Substitutions in a nanobody designed against McrB

The target is the bacterial mitomycin resistance protein McrB: MKKAAIAAQALHLQQIPNIGPAMVKDFHLLGIRQCTDLIGENPYALYERLCELTATRHDPCVIDTFISAVRFMEGAPARPWWHYTEERKKTLSLRGK

The starting nanobody, numbered sequentially along its chain: QVQLQESGGGLVQPGGSLRLSCIASGRTSSIDKMGWFRQVPGKERTFVSGIRWIIGTTYYVNSVKGRFTISRDRAKNTVYLQMNSLKPEDTAVYYCAAKVRNEPLLYWGQGTQVTVSS

The two are predicted to dock like this:
Amino acid sequence: MKKAAIAAQALHLQQIPNIGPAMVKDFHLLGIRQCTDLIGENPYALYERLCELTATRHDPCVIDTFISAVRFMEGAPARPWWHYTEERKKTLSLRGK
Amino acid sequence: QVQLQESGGGLVQPGGSLRLSCIASGRTSSIDKMGWFRQVPGKERTFVSGIRWIIGTTYYVNSVKGRFTISRDRAKNTVYLQMNSLKPEDTAVYYCAAKVRNEPLLYWGQGTQVTVSS
Repeated sequence: MKKAAIAAQALHLQQIPNIGPAMVKDFHLLGIRQCTDLIGENPYALYERLCELTATRHDPCVIDTFISAVRFMEGAPARPWWHYTEERKKTLSLRGK
Repeated sequence: QVQLQESGGGLVQPGGSLRLSCIASGRTSSIDKMGWFRQVPGKERTFVSGIRWIIGTTYYVNSVKGRFTISRDRAKNTVYLQMNSLKPEDTAVYYCAAKVRNEPLLYWGQGTQVTVSS
């Protein structure tokens, strides 16, 4: 699926950079159906809820993908998910998790 | 079908304050969130702050935390953005936005200019 260059072009979840079919299924489990549902969401809360719903501890890079998707829909440039890895590690370290 | 009208923009010195207002009209019963974006010429609109309409949970981008406060008055269908400690980098057109439940696109106001300059 062709990726959107900016948030205004994203009409389907899979058009969001870094978001493939598996992540779309995860978003649907989380009640995220429209791209604009991501605006103002907390990526760390989304991750914890996903783990609860699936009874599975997912790879931490899923958090980075959630950050990427939320930030893109909030107006950030398209970036690879690993752009956010350092931010995620720092955030989790400060929480003592 | 929601119409949004912003007000409260203007020219202010660095360190100053402004309060933006946005009145929603039309089919407002299905509004899920309201908020503010801003746009500098040549760049995309970027999220600034939002509020869940019914429960009042607030969201802020890091660059405005501690300086901006979003609030709403559901009786008046109005959302406010109190902007304190304004900086030149806050200069932008500020747009009110509404997220309606189960709709893919946001509703937008016309925008109000905020200019922070000495």

All structures and outcomes here come from computational prediction, and none has been checked by experiment.

Round 1. K99Y makes the nanobody far less likely to bind, by the model. Lys99 in CDR3 rests against the target's Thr36 and Asp37 and forms a salt bridge with the latter, while the tyrosine variant has no reliable placement. A rigid, neutral ring probably suits this polar spot poorly. The starting design remains the template.

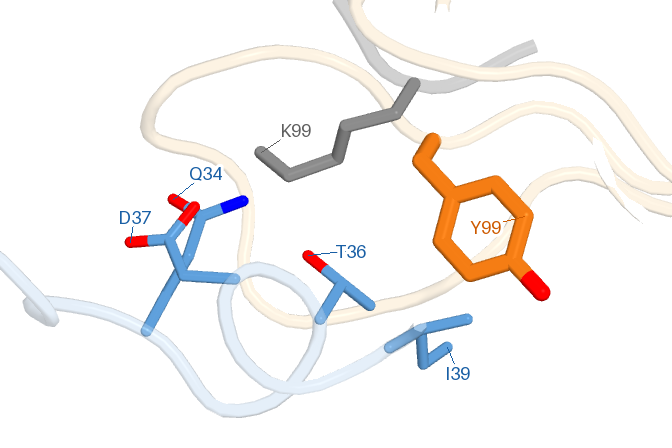
K99Y near the target's Gln34, Thr36, Asp37 and Ile39, with the old side chain gray, the new one orange and target residues blue. These views use one predicted model apiece and draw its polar contacts as dashes; only those that persist from model to model count as bonds in the text.

Round 2. With K33R, predicted affinity is higher, and this variant becomes the template. Like the lysine, the arginine in CDR1 hydrogen-bonds to the backbone of the target's Ile39 and pairs with its Glu41. In CDR3, Pro104 loses a backbone hydrogen bond to the target's Thr36, but it and Leu105 now touch the target's Leu11. Arginine's longer reach may let the nanobody settle a little differently.

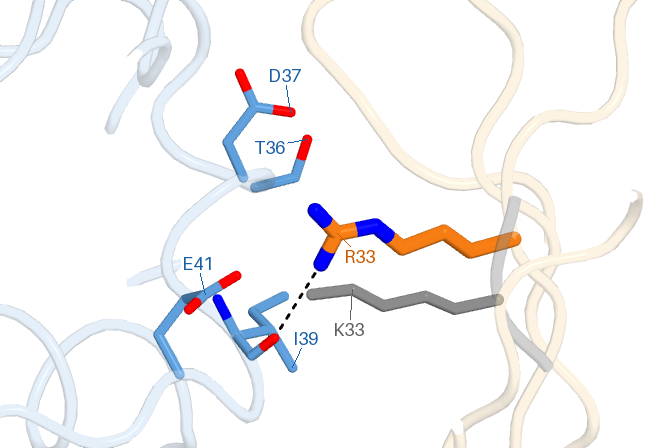
K33R with the target's Thr36, Asp37, Ile39 and Glu41.

Round 3. L106T gives a much lower predicted affinity and is discarded. Leu106 in CDR3 lies against the target's Thr36, and with threonine there the model finds no convincing complex. The shorter, more polar side chain presumably cannot reproduce leucine's fit.

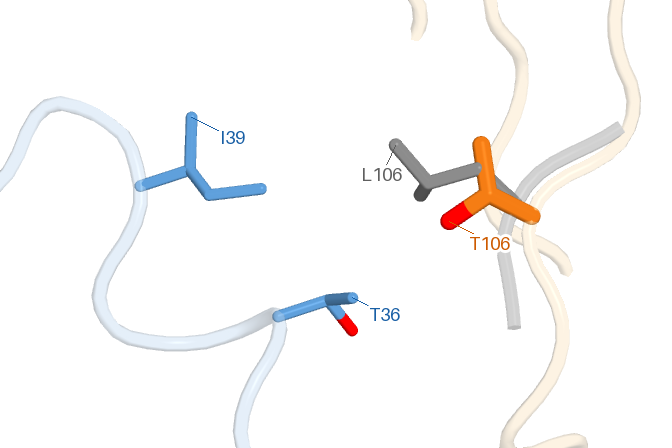
L106T laid onto the template's pose, beside the target's Thr36 and Ile39.

Round 4. The pair L105Y+L106M is far less likely to bind, by the model, so both leucines stay. They contact the target's Leu11 and Thr36, respectively, and the variant cannot be docked with confidence. An added ring and the loss of a branch could each disturb the packing, but this round cannot separate them.

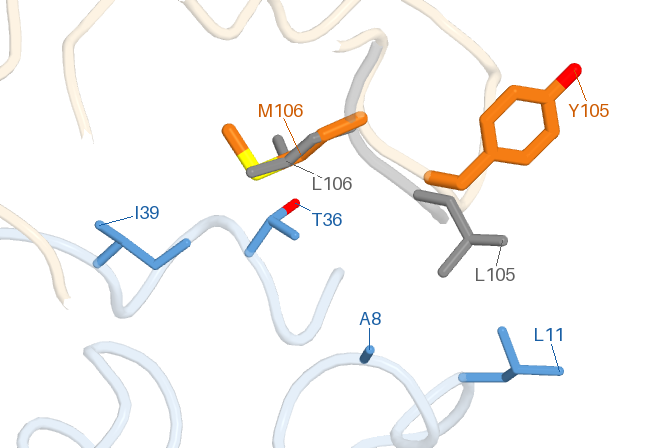
L105Y+L106M overlaid on the template's pose, with the target's Ala8, Leu11, Thr36 and Ile39.

Round 5. Predicted affinity falls steeply with R33T+K99H, which is dropped. In the template, Arg33 pairs with the target's Glu41 and Lys99 with its Asp37. Threonine is short and neutral, and histidine is mostly uncharged at neutral pH, so both salt bridges are probably forfeited. No dependable pose emerges.

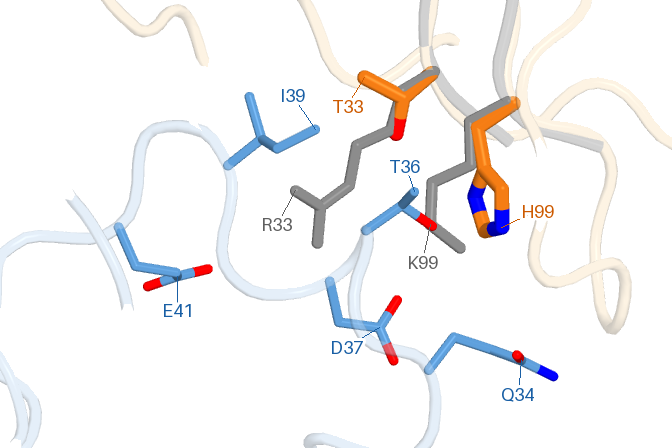
R33T+K99H placed on the template's pose, near the target's Thr36, Asp37, Ile39 and Glu41.

Round 6. K99N lowers predicted affinity and is not kept. The asparagine hydrogen-bonds to the target's Gln34 and Thr36 but gives up lysine's contact with Asp37. The nanobody's Arg33 picks up that aspartate, and its Glu103 makes a backbone hydrogen bond to Gln34, while its Arg52 loses a salt bridge to the target's Glu41. The short amide seems to fit only at the cost of an unfavorable rearrangement.

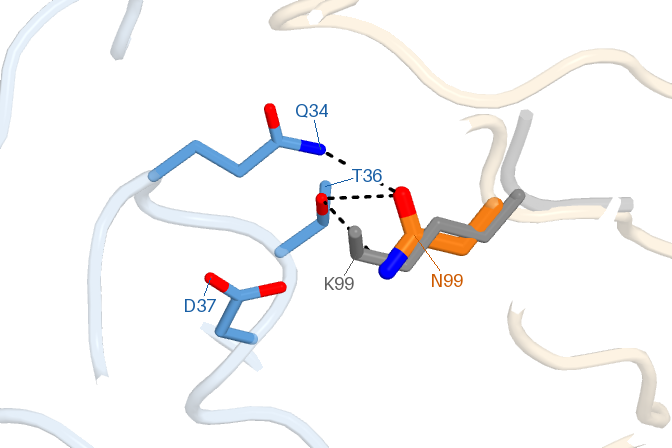
K99N with the target's Gln34, Thr36 and Asp37.

Round 7. K99Y, now on the Arg33 template, is much less likely to bind, by the model. As in round 1, lysine's contacts with the target's Thr36 and Asp37 give way to an uncertain pose. Arg33 does not rescue the tyrosine, and Lys99 stays.

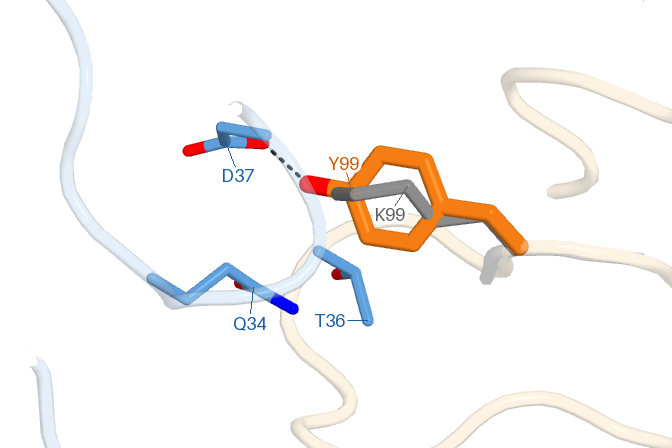
K99Y beside the target's Gln34, Thr36 and Asp37.

Round 8. On its own, K99H sharply reduces predicted affinity and is rejected. The salt bridge to the target's Asp37 is not replaced by any trustworthy arrangement, so histidine alone could account for round 5. Both rings tried here have failed where asparagine kept a pose, which suggests that shape matters beyond charge.

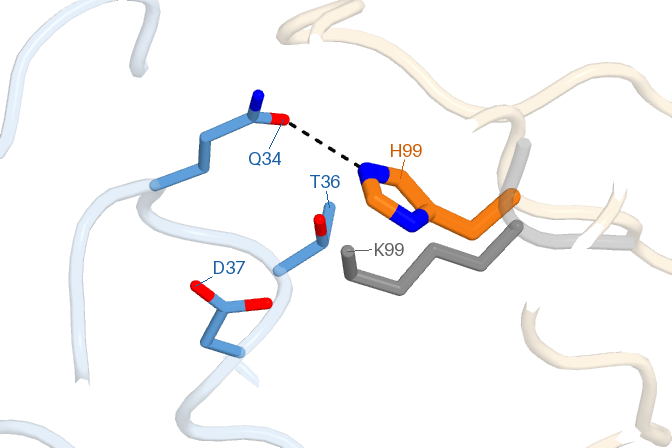
K99H near the target's Gln34, Thr36 and Asp37.

Round 9. E103T leaves predicted affinity far lower, and the template is unchanged. Glu103 in CDR3 only grazes the target's Gln34, yet the threonine variant has no credible pose. The contacts do not explain this, though an effect on loop shape is possible.

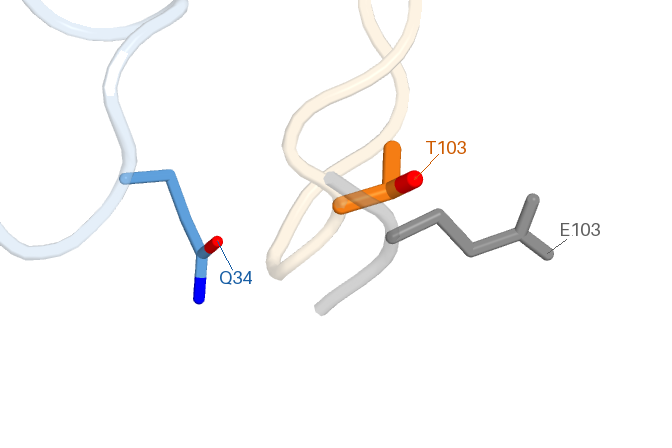
E103T and the target's Gln34.

Round 10. By the model, L106M alone makes binding far less likely, and it is set aside. Leucine's packing against the target's Thr36 gives way to an unreliable complex, so this substitution would suffice to explain round 4. Methionine is hydrophobic and similar in size, which points to a need for leucine's particular shape.

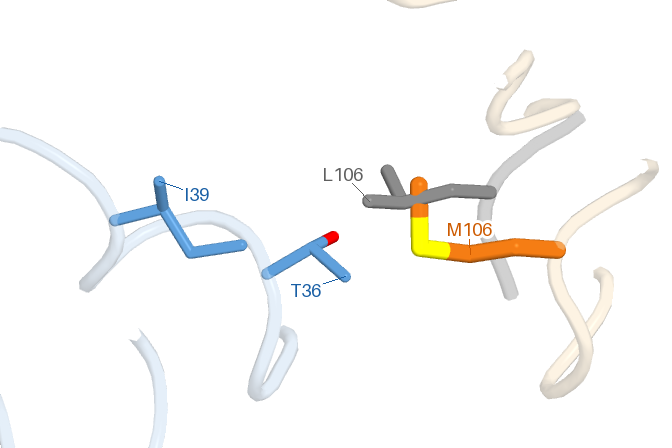
L106M with the target's Thr36 and Ile39.

Round 11. For E103M+L106P, predicted affinity is much lower, and neither is retained. The template's light touch on the target's Gln34 and its packing on Thr36 are both at stake, and the model cannot place the variant securely. Proline restricts the backbone and methionine removes a charge, so either could be responsible.

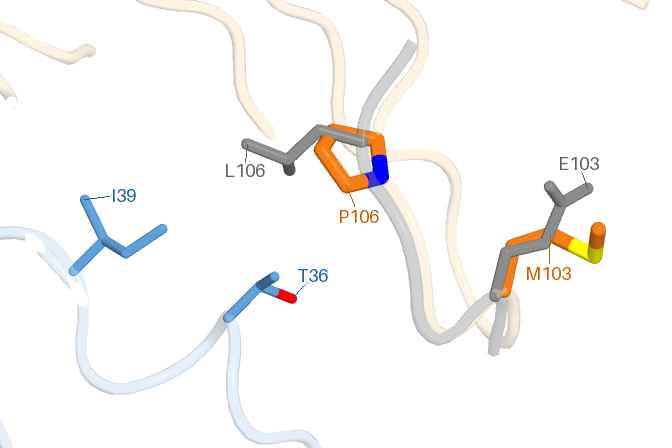
E103M+L106P laid onto the template's pose, near the target's Thr36 and Ile39.

Round 12. R33K+N102Q is less likely to bind, by the model, and is not carried forward. Lys33 keeps the links to the target's Ile39 and Glu41 and adds a hydrogen bond to the Asp37 backbone, while CDR3 position 102 still just brushes the target's Gln34. The nanobody's Asp32 is no longer close to the like-charged Asp37. However, Pro104 and Leu105 leave the target's Leu11, and Pro104 regains its bond to Thr36. This mirrors round 2 and hints that the lysine is the cause, although Gln102 may contribute.

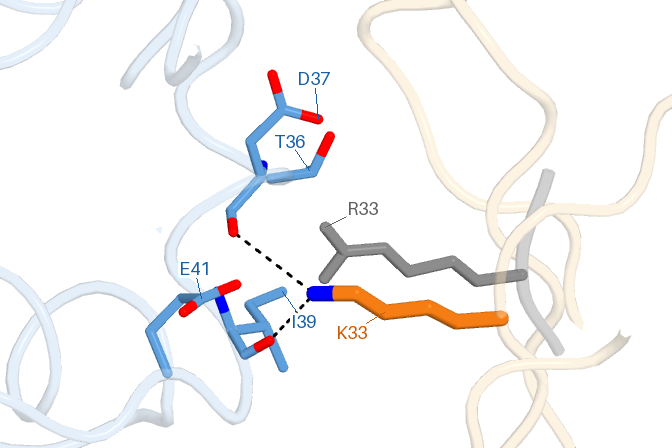
R33K with the target's Thr36, Asp37, Ile39 and Glu41.

Round 13. P104K raises predicted affinity and gives the new template. The lysine in CDR3 leans on the target's Leu11 just as the proline does, so the contacts offer no clear explanation. A freer backbone or the added positive charge might help.

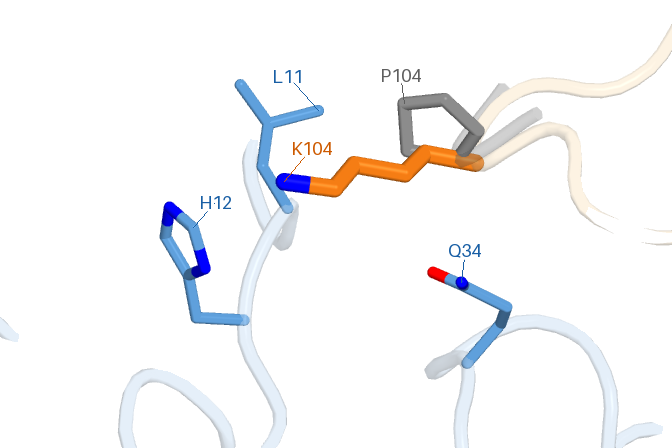
P104K near the target's Leu11, His12 and Gln34.

Round 14. With Y59E, the nanobody is far less likely to bind, by the model, so the template stands. Tyr59 in CDR2 covers the target's Gly40, whereas the glutamate variant lacks a convincing pose. A carboxylate would be a poor partner for that exposed backbone and may be repelled by the target's neighboring Glu41.

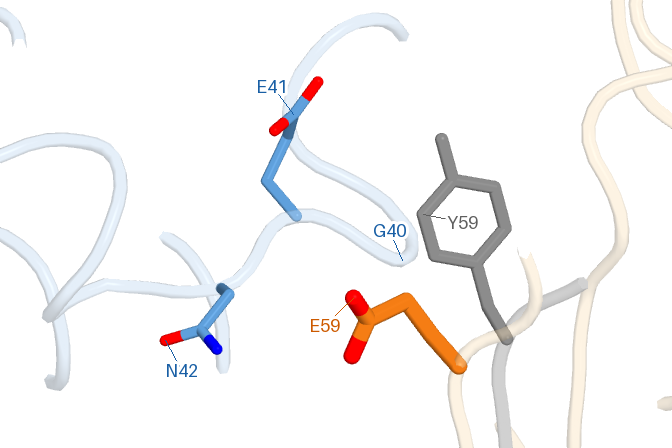
Y59E with the target's Gly40, Glu41 and Asn42.

Round 15. N102Q+K104F brings a large drop in predicted affinity and is discarded. Asn102 skims the target's Gln34 and Lys104 touches its Leu11, but the variant's placement is uncertain. Phenylalanine might look like a natural partner for leucine, yet it could be too bulky here. Gln102 appears in both this round and round 12, so it is also a suspect.

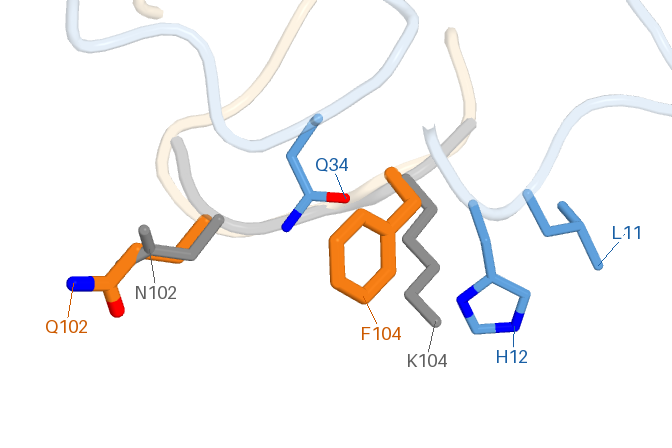
N102Q+K104F overlaid on the template's pose, with the target's Leu11, His12 and Gln34.

Round 16. Predicted affinity is higher with Y59V+N102D, and both enter the template. Valine still sits on the target's Gly40, suggesting that a small nonpolar group is enough, and Asp102 stays at the fringe of the target's Gln34. Lys104 loses contact with the target's Leu11, while the nanobody's Asp32 is no longer near the target's Asp37. Less charge repulsion may help, though the same relief does not save round 12. Neither substitution can be credited alone.

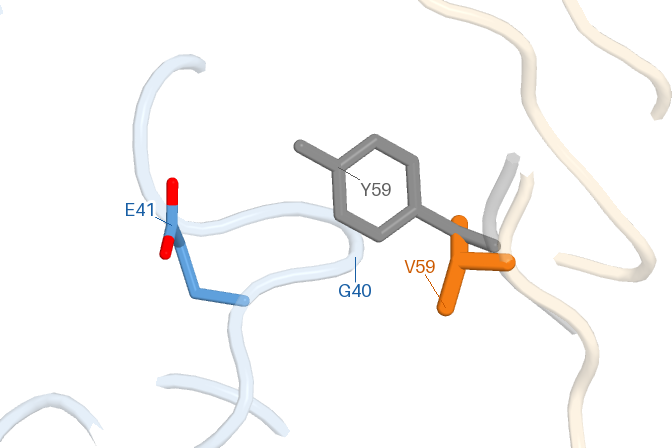
Y59V beside the target's Gly40 and Glu41.

Round 17. E103Y+L106I is much less likely to bind, by the model, and is dropped. Tyr103, like the glutamate, makes only glancing contact with the target's Gln34 and Thr36. Ile106 keeps the packing on Thr36 and also reaches the target's Ile39, but Leu105 comes off the target's Leu11. Branching nearer the backbone may shift CDR3, though the contacts hardly explain so large a loss, and both positions are sensitive on their own.

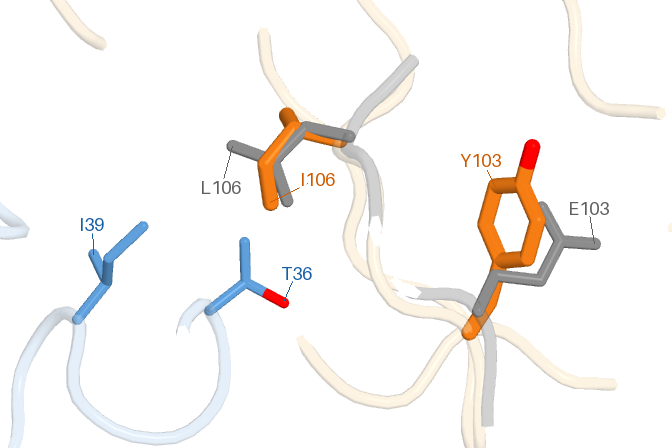
E103Y+L106I with the target's Thr36 and Ile39.

Round 18. R52K results in lower predicted affinity, so Arg52 stays. Either side chain at this CDR2 position forms a salt bridge with the target's Glu41. With lysine there, Lys104 gains a backbone hydrogen bond to the target's Thr36, and Leu105 loses the target's Leu11. The trade resembles round 12, suggesting that arginine's broader charged group holds a more favorable orientation.

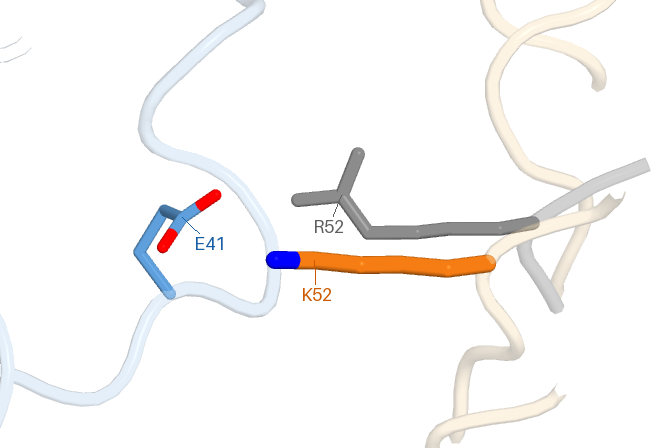
R52K and the target's Glu41.

Round 19. K99Q leaves predicted affinity about the same, and the template keeps Lys99. Glutamine replaces the salt bridge with hydrogen bonds to the target's Thr36 and Asp37. The nanobody's Arg33 moves a backbone hydrogen bond from Asp37 to Thr36 while packing against Asp37, and Lys104 returns to the target's Leu11. Charge therefore seems dispensable here if a flexible polar side chain can reach Asp37, which asparagine fails to do on an earlier template.

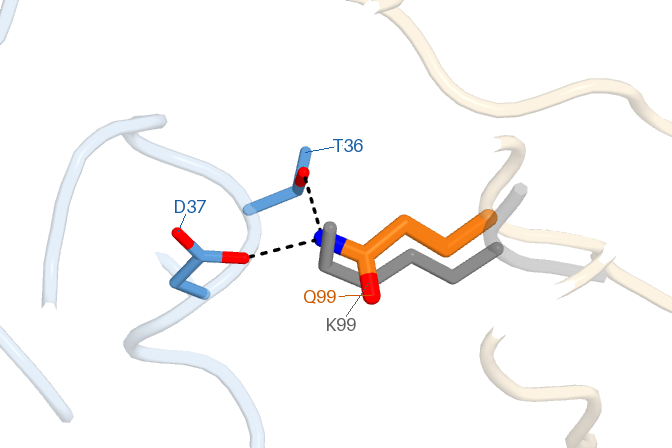
K99Q with the target's Thr36 and Asp37.

The best design is the template from round 16, carrying K33R+Y59V+N102D+P104K. Its predicted affinity is far higher than that of the starting design, and its interface is modelled with confidence.

Final sequence: QVQLQESGGGLVQPGGSLRLSCIASGRTSSIDRMGWFRQVPGKERTFVSGIRWIIGTTVYVNSVKGRFTISRDRAKNTVYLQMNSLKPEDTAVYYCAAKVRDEKLLYWGQGTQVTVSS

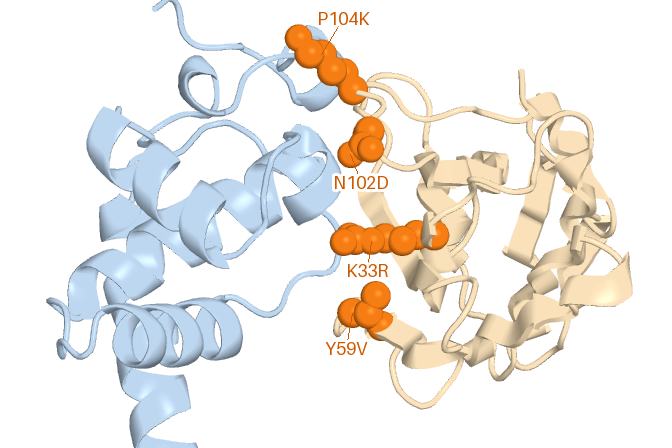
The final complex, with the target pale blue, the nanobody pale orange and side chains that differ from the start as orange spheres.

The predictions favor a binder that meets the target's acidic Asp37 and Glu41 with long, positive or polar side chains. Arginine is preferred over lysine at nanobody positions 33 and 52, both facing Glu41. Position 99 suits lysine or glutamine, does worse with asparagine and far worse with tyrosine or histidine.

Around these polar contacts, the predictions favor close packing: the nanobody's Leu106 on the target's Thr36, Leu105 on Leu11, and an uncharged residue such as Val59 on Gly40. The framework also contributes, though it is never varied. Its Phe37 and Phe47 cover the target's Ile39, Phe47 extends to Gly40 and shares a backbone hydrogen bond with Glu74, and Glu44 and Thr46 touch the target's Ile6 and Gly75.

In CDR3, lysine is favored over proline at 104, and Asp102 is supported only together with Val59. The model argues against glutamate at 59 and against replacing Leu106, even conservatively. It also favors leaving Glu103 alone, however little that residue appears to touch the target.